User: The target is a DUF4333 domain-containing protein from Actinomycetota.

Target sequence: MKTRALIAATFGLTMLLAACSNDETDYKENAQAFIMSDTVENAVGLTFTNAACTEPPSTDVGSKFQCTALGSDGVTYVFDLEIKDKDYYEVVGVAPKG

Starting binder: PIIPAFFFLPLWRYLPGPEALRVLRNQLRQYRELRRAAERSPRARRIYEDFRRRLREALPAFRERFPEAYRELEDEIAEVQ

The two are predicted to dock like this:
């Protein structure tokens, strides 16, 4: 039994209102939140704000997308991301923008 | 749910000394957290092993560029070696 599907169906009205939302948008939104999370801050030593990501062109393994975010050092960084497995992506690069 | 992972990224390359010290200190903290997580998770084990390898590979360049910051963290760095 897919209990998670029933939970998603319980949010079905919300899902219907977000019918334009897709799995690529889920990656974008997940990455924006992750870059600004305490997990990244604790791992890197910078806080990041205004994270803005592109959608990956597909949800296939190997699909790449990017984010920008303002670091607490005043520098805007570009993050390179890649889907490595179903429902799993890695931050594979970071560098100052420009 | 979508699961992110964050591998070792030597951001200190783009930073002046005081900031580079803070970044390395946090990366050493992350190393220790991953080491603990690796005991309980094959995925965490893979991430830990890759992180440790990349960190070990980057430390000589850090020492050359930021010798004072390296000395401040020398005991913690030794735990990676």
């Amino acid at each position: 039994m897919k209990t998670r599907a029933l939970i998603a169906a319980t949010f079905g009205l919300t899902m219907l209102l977000a019918a334009c939302s897709n799995d690529e948008t889920d990656y974008k939104e997940n990455a924006q939140a992750f870059i600004m999370s305490d997990t990244v801050e604790n791992a890197v030593g910078l806080t990041f704000t205004n994270a803005a990501c592109t959608e990956p062109p597909s949800t296939d393994v190997g699909s790449k997308f990017q984010c920008t975010a303002l670091g607490s050092d005043g520098v805007t960084y570009v993050f390179d991301l890649e889907i490595k497995d179903k429902d799993y992506y890695e931050v594979v690069g970071v560098a100052p923008k420009g | 749910p979508i699961i992110p992972a964050f591998f070792f990224l030597p951001l200190w390359r783009y930073l002046p000394g005081p900031e580079a010290l803070r970044v390395l200190r946090n990366q050493l903290r992350q190393y220790r957290e991953l080491r603990r997580a690796a005991e309980r998770s094959p995925r965490a084990r893979r991430i830990y092993e890759d992180f440790r390898r990349r960190l070990r590979e980057a430390l000589p360049a850090f020492r050359e560029r930021f010798p004072e910051a390296y000395r401040e963290l020398e005991d913690e760095i030794a735990e990676v070696q």

Model: All structures and outcomes here are computed predictions, assessed at the binding interface rather than measured.

User: The first step is L9K with R43E. Binder Leu9 rests on target Gly93, and binder Arg43 grazes target Tyr88. Does the variant bind more or less avidly?

Model: Less avidly, by prediction, so the starting design remains the incumbent, our best so far. No reliable pose emerges. Putting a charge at a nonpolar contact may hurt, but so may the charge reversal.

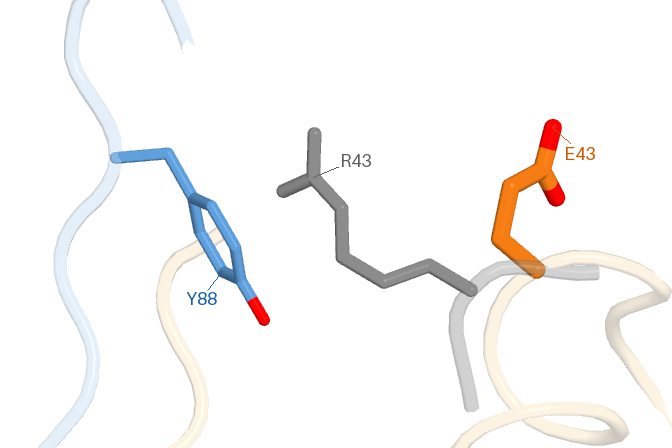
R43E overlaid on the earlier pose near target Tyr88, with the old side chain gray, the new one orange and target residues blue. Here and below, any dashes link polar atoms that lie close in one sampled model; the text follows the consensus of the predictions, so the two can differ.

User: Is binding impaired by L9F with Q30D? Binder Leu9 touches target Gly93, and binder Gln30 brushes target Ala43.

Model: Yes, predicted binding is impaired. The pose shifts, with binder Phe9 only grazing target Val91 and binder Asp30 skimming target Ala8 and Ala9. The ring may fit poorly where leucine sat, though neither edit is isolated.

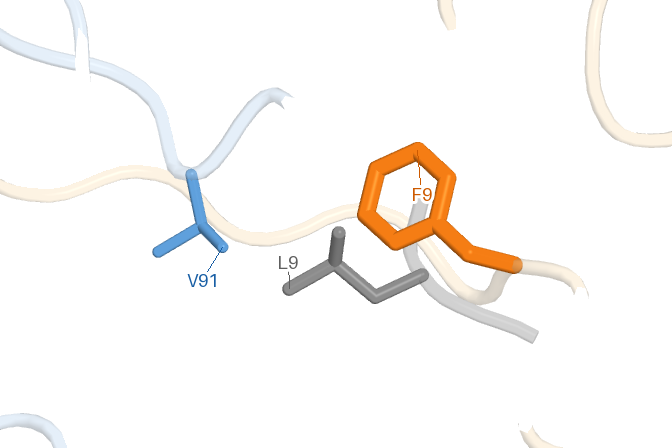
L9F near target Val91, with the old binder overlaid on the new pose.

User: Binder Pro4 sits against target Phe34 and Tyr89, and binder Ile47 just reaches target Tyr88. Is binding enhanced by P4T with I47F?

Model: No, it is greatly diminished in the prediction, with no dependable pose. Polar threonine may replace proline poorly against aromatic rings, or the new phenylalanine may crowd its surroundings.

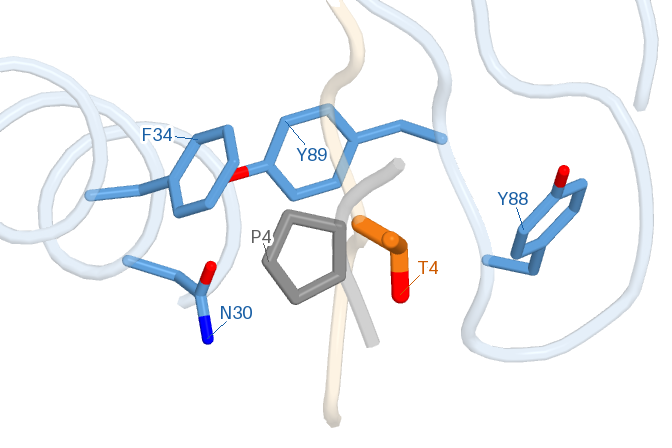
P4T overlaid on the earlier pose, with target Asn30, Phe34, Tyr88 and Tyr89.

User: Binder Gln27 has no steady target contact, while Gln30 lightly touches target Ala43. After Q27Y with Q30F, is binding tighter or weaker?

Model: Weaker, as modelled, and the binder cannot be placed confidently. This helix may prefer polar side chains to aromatic ones, but no contacts are available to explain it.

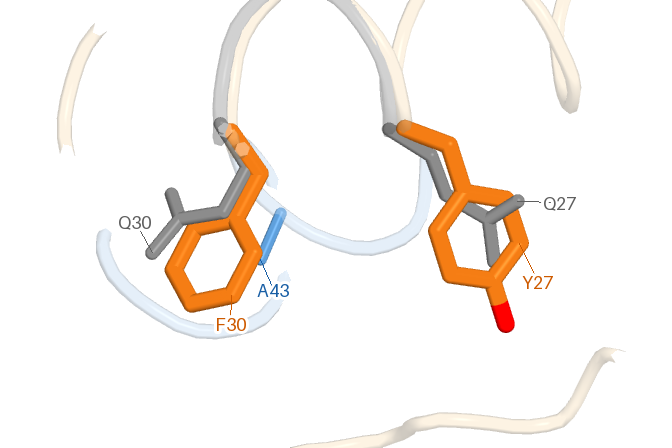
Q27Y and Q30F overlaid on the earlier pose near target Ala43.

User: Binder Ile3 makes backbone hydrogen bonds with target Asp87 and Tyr89, and binder Ala5 with target Tyr89 and Val91. Both lean on target Tyr88. Does I3T with A5D impair binding?

Model: Yes, computed binding suffers, and the pose is uncertain. Both edits add polarity beside the tyrosine ring, and burying aspartate's charge could destabilize the strand pairing.

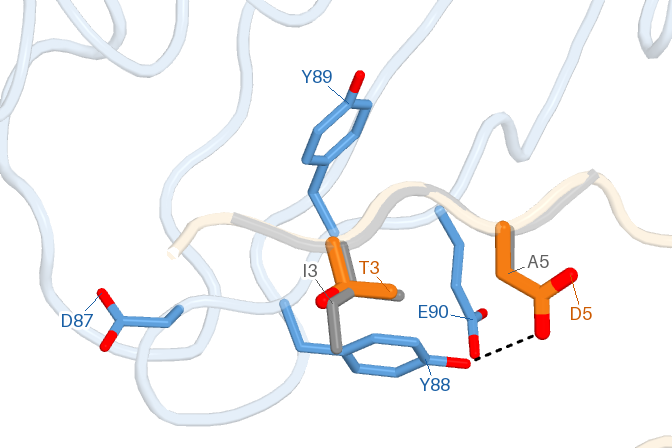
I3T and A5D with target Asp87, Tyr88, Tyr89 and Glu90.

User: Binder Phe6 contacts target Phe34, Ala43, Val44 and Val91, while binder Arg13 has no steady partner. Is binding enhanced by F6A with R13P?

Model: Yes, predicted binding is enhanced, and this becomes the incumbent. In a shifted pose, binder Ala6 still touches target Phe34 and Val91. Binder Phe7 trades packing against target Glu90 for a backbone hydrogen bond with Val91, and binder Phe8 gains target Val40 and Ala43.

The smaller residue may let its neighbors settle in. Binder Pro13 makes no lasting contact but could reshape its helix, so the credit belongs to the pair.

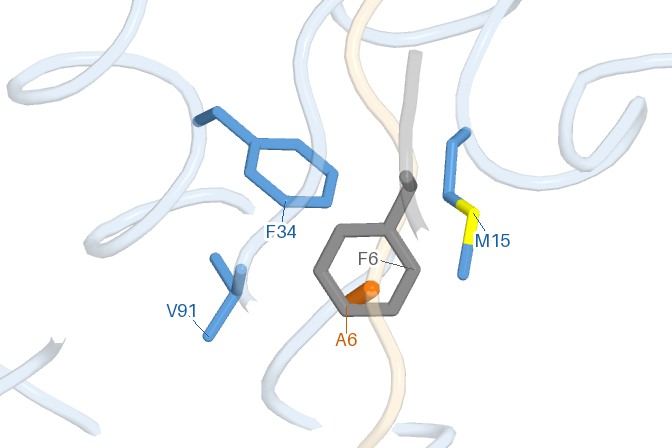
F6A with target Met15, Phe34 and Val91, the old binder overlaid on the new pose.

User: Binder Leu11 nestles against target Val44, Tyr77 and Val94, and binder Tyr14 against target Ala95 and Pro96. After L11W with Y14F, does it bind more or less avidly?

Model: Far less avidly than the incumbent, by prediction. The pose moves: binder Trp11 only grazes target Ala43, and binder Phe14 keeps just target Pro96. Binder Val23 and Asn26 gain contacts, but Phe7 loses its backbone bond, and Phe8 and Arg22 lose some packing. Tryptophan is plausibly too bulky for leucine's site.

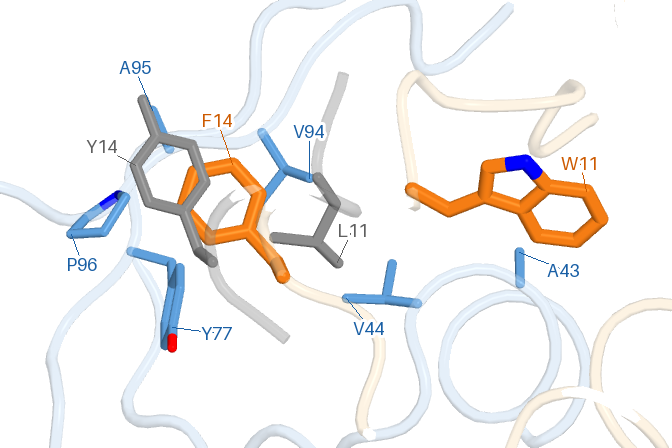
L11W and Y14F with target Ala43, Val44, Tyr77, Val94, Ala95 and Pro96.

User: Is binding impaired by P4F alone, replacing the binder proline that lies against target Phe34 and Tyr89?

Model: Yes, severely in the prediction, and no trustworthy pose remains. Being hydrophobic is apparently not enough here. Proline's compact ring or its constrained backbone probably matters.

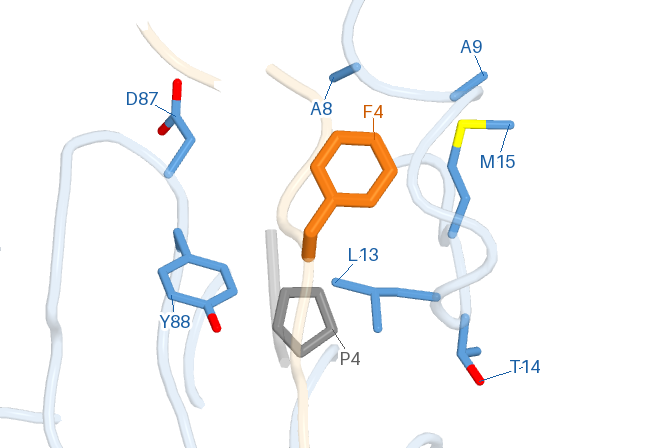
P4F with target Ala8, Ala9, Leu13, Thr14, Met15, Asp87 and Tyr88.

User: Binder Leu34 has no steady target contact. Binder Asp50 forms a salt bridge with target Lys84, near the like-charged Glu90. Does L34T with D50E enhance binding?

Model: No, modelled binding falls sharply. Neither new residue holds the target, so the salt bridge is gone. Binder Phe7 loses its backbone bond and Phe8 some packing, despite new contacts for Ile2 and Phe7. Glutamate's extra length may misplace the charge, or threonine may unsettle the binder's fold.

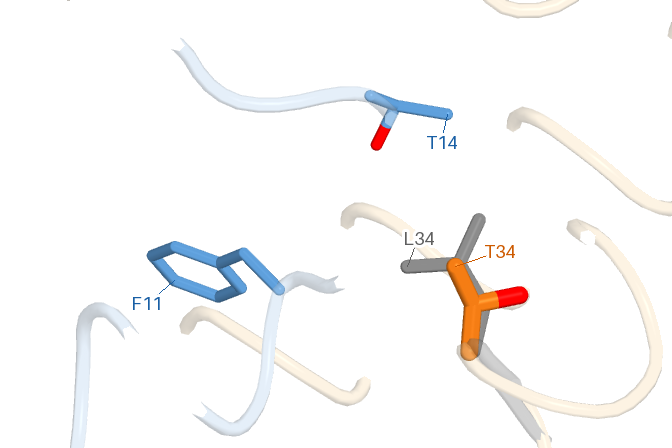
L34T with target Phe11 and Thr14, the old binder overlaid on the new pose.

User: Binder Ala5 touches target Tyr88 and pairs with the backbone of Tyr89 and Val91. After A5V, is binding stronger or weaker?

Model: Much weaker, as computed. Binder Val5 keeps those interactions and adds target Glu90. Elsewhere, binder Ile2 gains target Asp87 and binder Arg22 loses target Val44. These contacts don't explain so large a drop, though a branched side chain may strain a snug site.

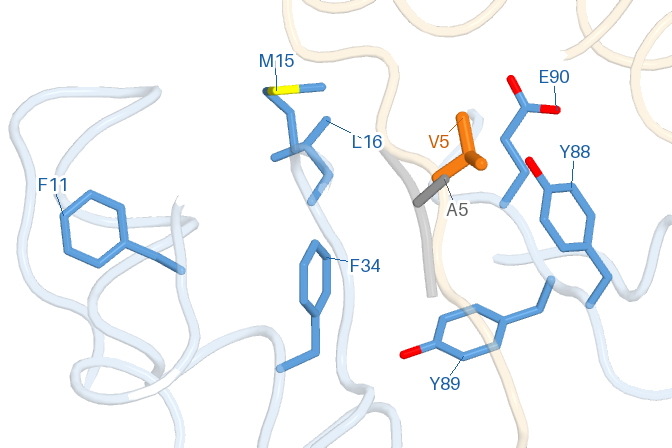
A5V with target Phe11, Met15, Leu16, Phe34, Tyr88, Tyr89 and Glu90.

User: Binder Leu11 lies on target Val44, Tyr77 and Val94, and binder Leu15 skims target Val44 and Leu46. Is binding impaired by L11A with L15Y?

Model: Yes, predicted binding is heavily impaired. Neither new residue keeps a steady contact, and the pose shifts. Some contacts form elsewhere, but binder Ala6, Phe8 and Tyr14 lose target Val91, Val40 and Ala95, respectively. Alanine may underfill the site that tryptophan overfills, although both come with a second edit.

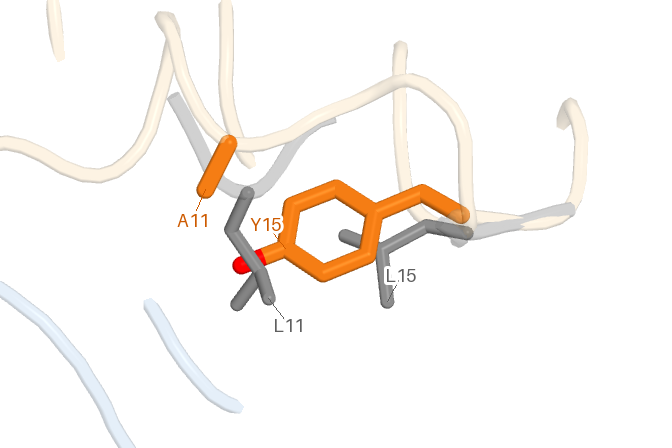
L11A and L15Y, with the old binder overlaid on the new pose.

User: Binder Pro4 meets target Phe34 and Tyr89. Binder Arg54 forms a salt bridge with target Glu90, near the like-charged Lys84. Is binding enhanced by P4I with R54Q?

Model: No, it is expected to be far weaker, with no convincing pose. Glutamine cannot form that salt bridge, and this step again suggests that proline is hard to replace.

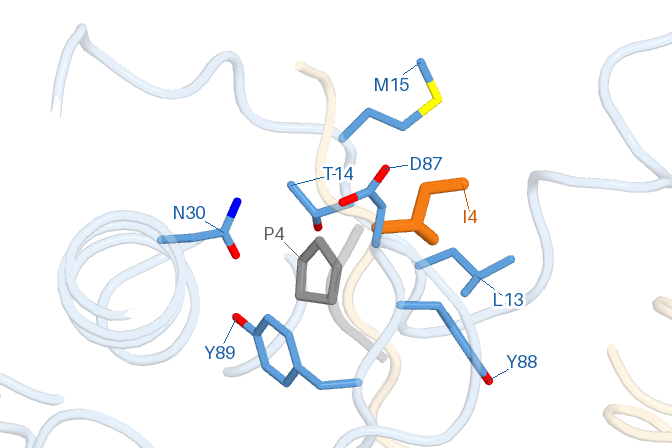
P4I with target Leu13, Thr14, Met15, Asn30, Asp87, Tyr88 and Tyr89.

User: Binder Trp12 makes no consistent target contact. After W12Y, does the binder hold on more or less avidly?

Model: More avidly, the prediction suggests, making this the incumbent. Binder Tyr12 also lacks a steady contact, but binder Phe8 gains target Val91. The effect looks indirect, with the smaller ring perhaps letting the nearby loop seat better.

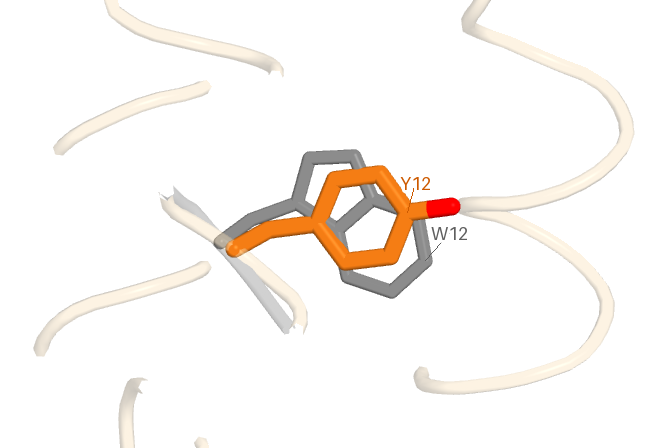
W12Y, with no target residue close enough to draw.

User: Neither Ala37 nor Phe66 of the binder steadily touches the target. Does A37E with F66H impair binding?

Model: Not at all; predicted binding is enhanced, and both edits join the incumbent. Neither new residue engages the target, so contacts don't explain the gain. More polar side chains may suit the binder's own structure there.

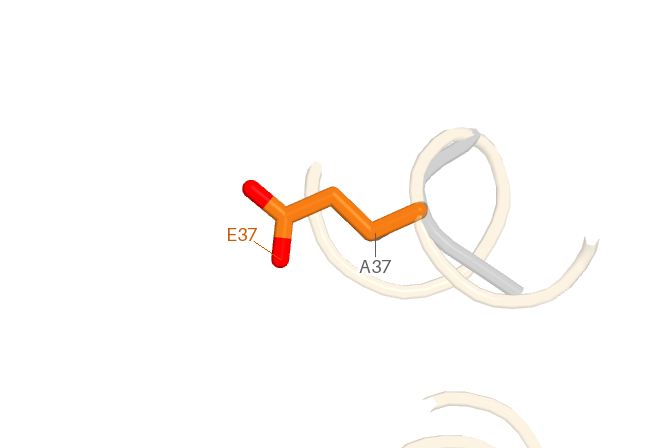
A37E, with no target residue near enough to show.

User: Binder Phe7 has a backbone hydrogen bond with target Val91, and binder Arg46 a salt bridge with target Asp85. Is binding enhanced by F7L with R46Q?

Model: No, computed binding is greatly diminished, and the placement is unreliable. Leucine could make the same backbone bond, so the likelier cause is the missing ring, the missing charge, or both.

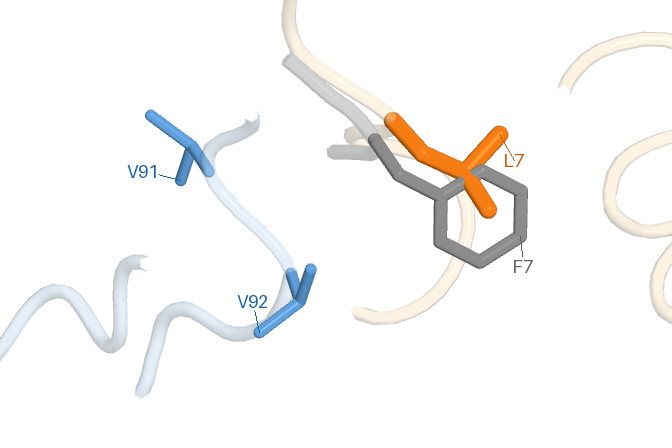
F7L with target Val91 and Val92.

User: Binder Phe7 bonds to the backbone of target Val91, while binder Phe8 sits among target Val40, Ala43, Val44, Phe79, Val91 and Val94. After F7M with F8R, is binding tighter or weaker?

Model: Far weaker in the prediction, without a credible pose. Arginine would bring a charge into a hydrophobic pocket, which is probably costly, though methionine may contribute.

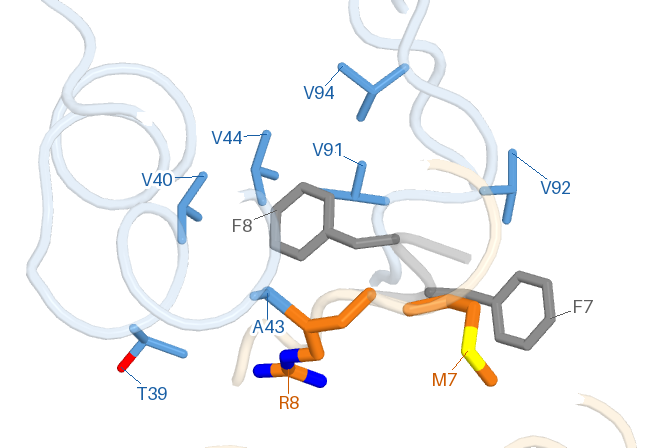
F7M and F8R with target Thr39, Val40, Ala43, Val44, Val91, Val92 and Val94.

User: Which design comes out best overall?

Model: The one carrying F6A, W12Y, R13P, A37E and F66H. Its predicted binding is far better than the starting design's, and its interface is modelled with confidence.

Final binder: PIIPAAFFLPLYPYLPGPEALRVLRNQLRQYRELRREAERSPRARRIYEDFRRRLREALPAFRERHPEAYRELEDEIAEVQ

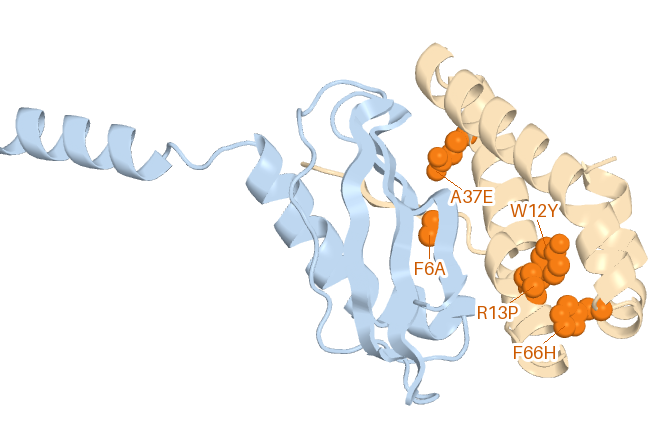
The final complex, with the target pale blue, the binder pale orange and side chains that differ from the start as orange spheres.

User: What does this target want from a binder?

Model: The predictions favor a short strand and adjoining loop, with binder Ile3, Ala5 and Phe7 pairing with the backbone of target Asp87, Tyr89 and Val91. Binder Ile2 adds packing against target Asp26, Tyr27, Asn30 and Tyr89. Single edits support proline at binder position 4 and a side chain as small as alanine at 5. Alanine at 6 is favored together with Pro13.

They also favor well-fitted hydrophobic residues: binder Phe8 in the pocket between the target's helix and strands, medium-sized Leu11 beside it, and Tyr14 on target Ala95 and Pro96. Around this core, binder Arg22 and Asn26 meet the target helix near Ala43, and binder Ile47 covers target Tyr88. Salt bridges link binder Arg43 and Arg46 to target Asp85, binder Asp50 to target Lys84, and binder Arg54 to target Glu90, though no step isolates their value.

The predictions argue against adding bulk or charge to the strand, charging the hydrophobic contacts, drastically resizing binder Leu11, or disturbing the salt bridges. They leave room for gains at positions that make no steady contact with the target.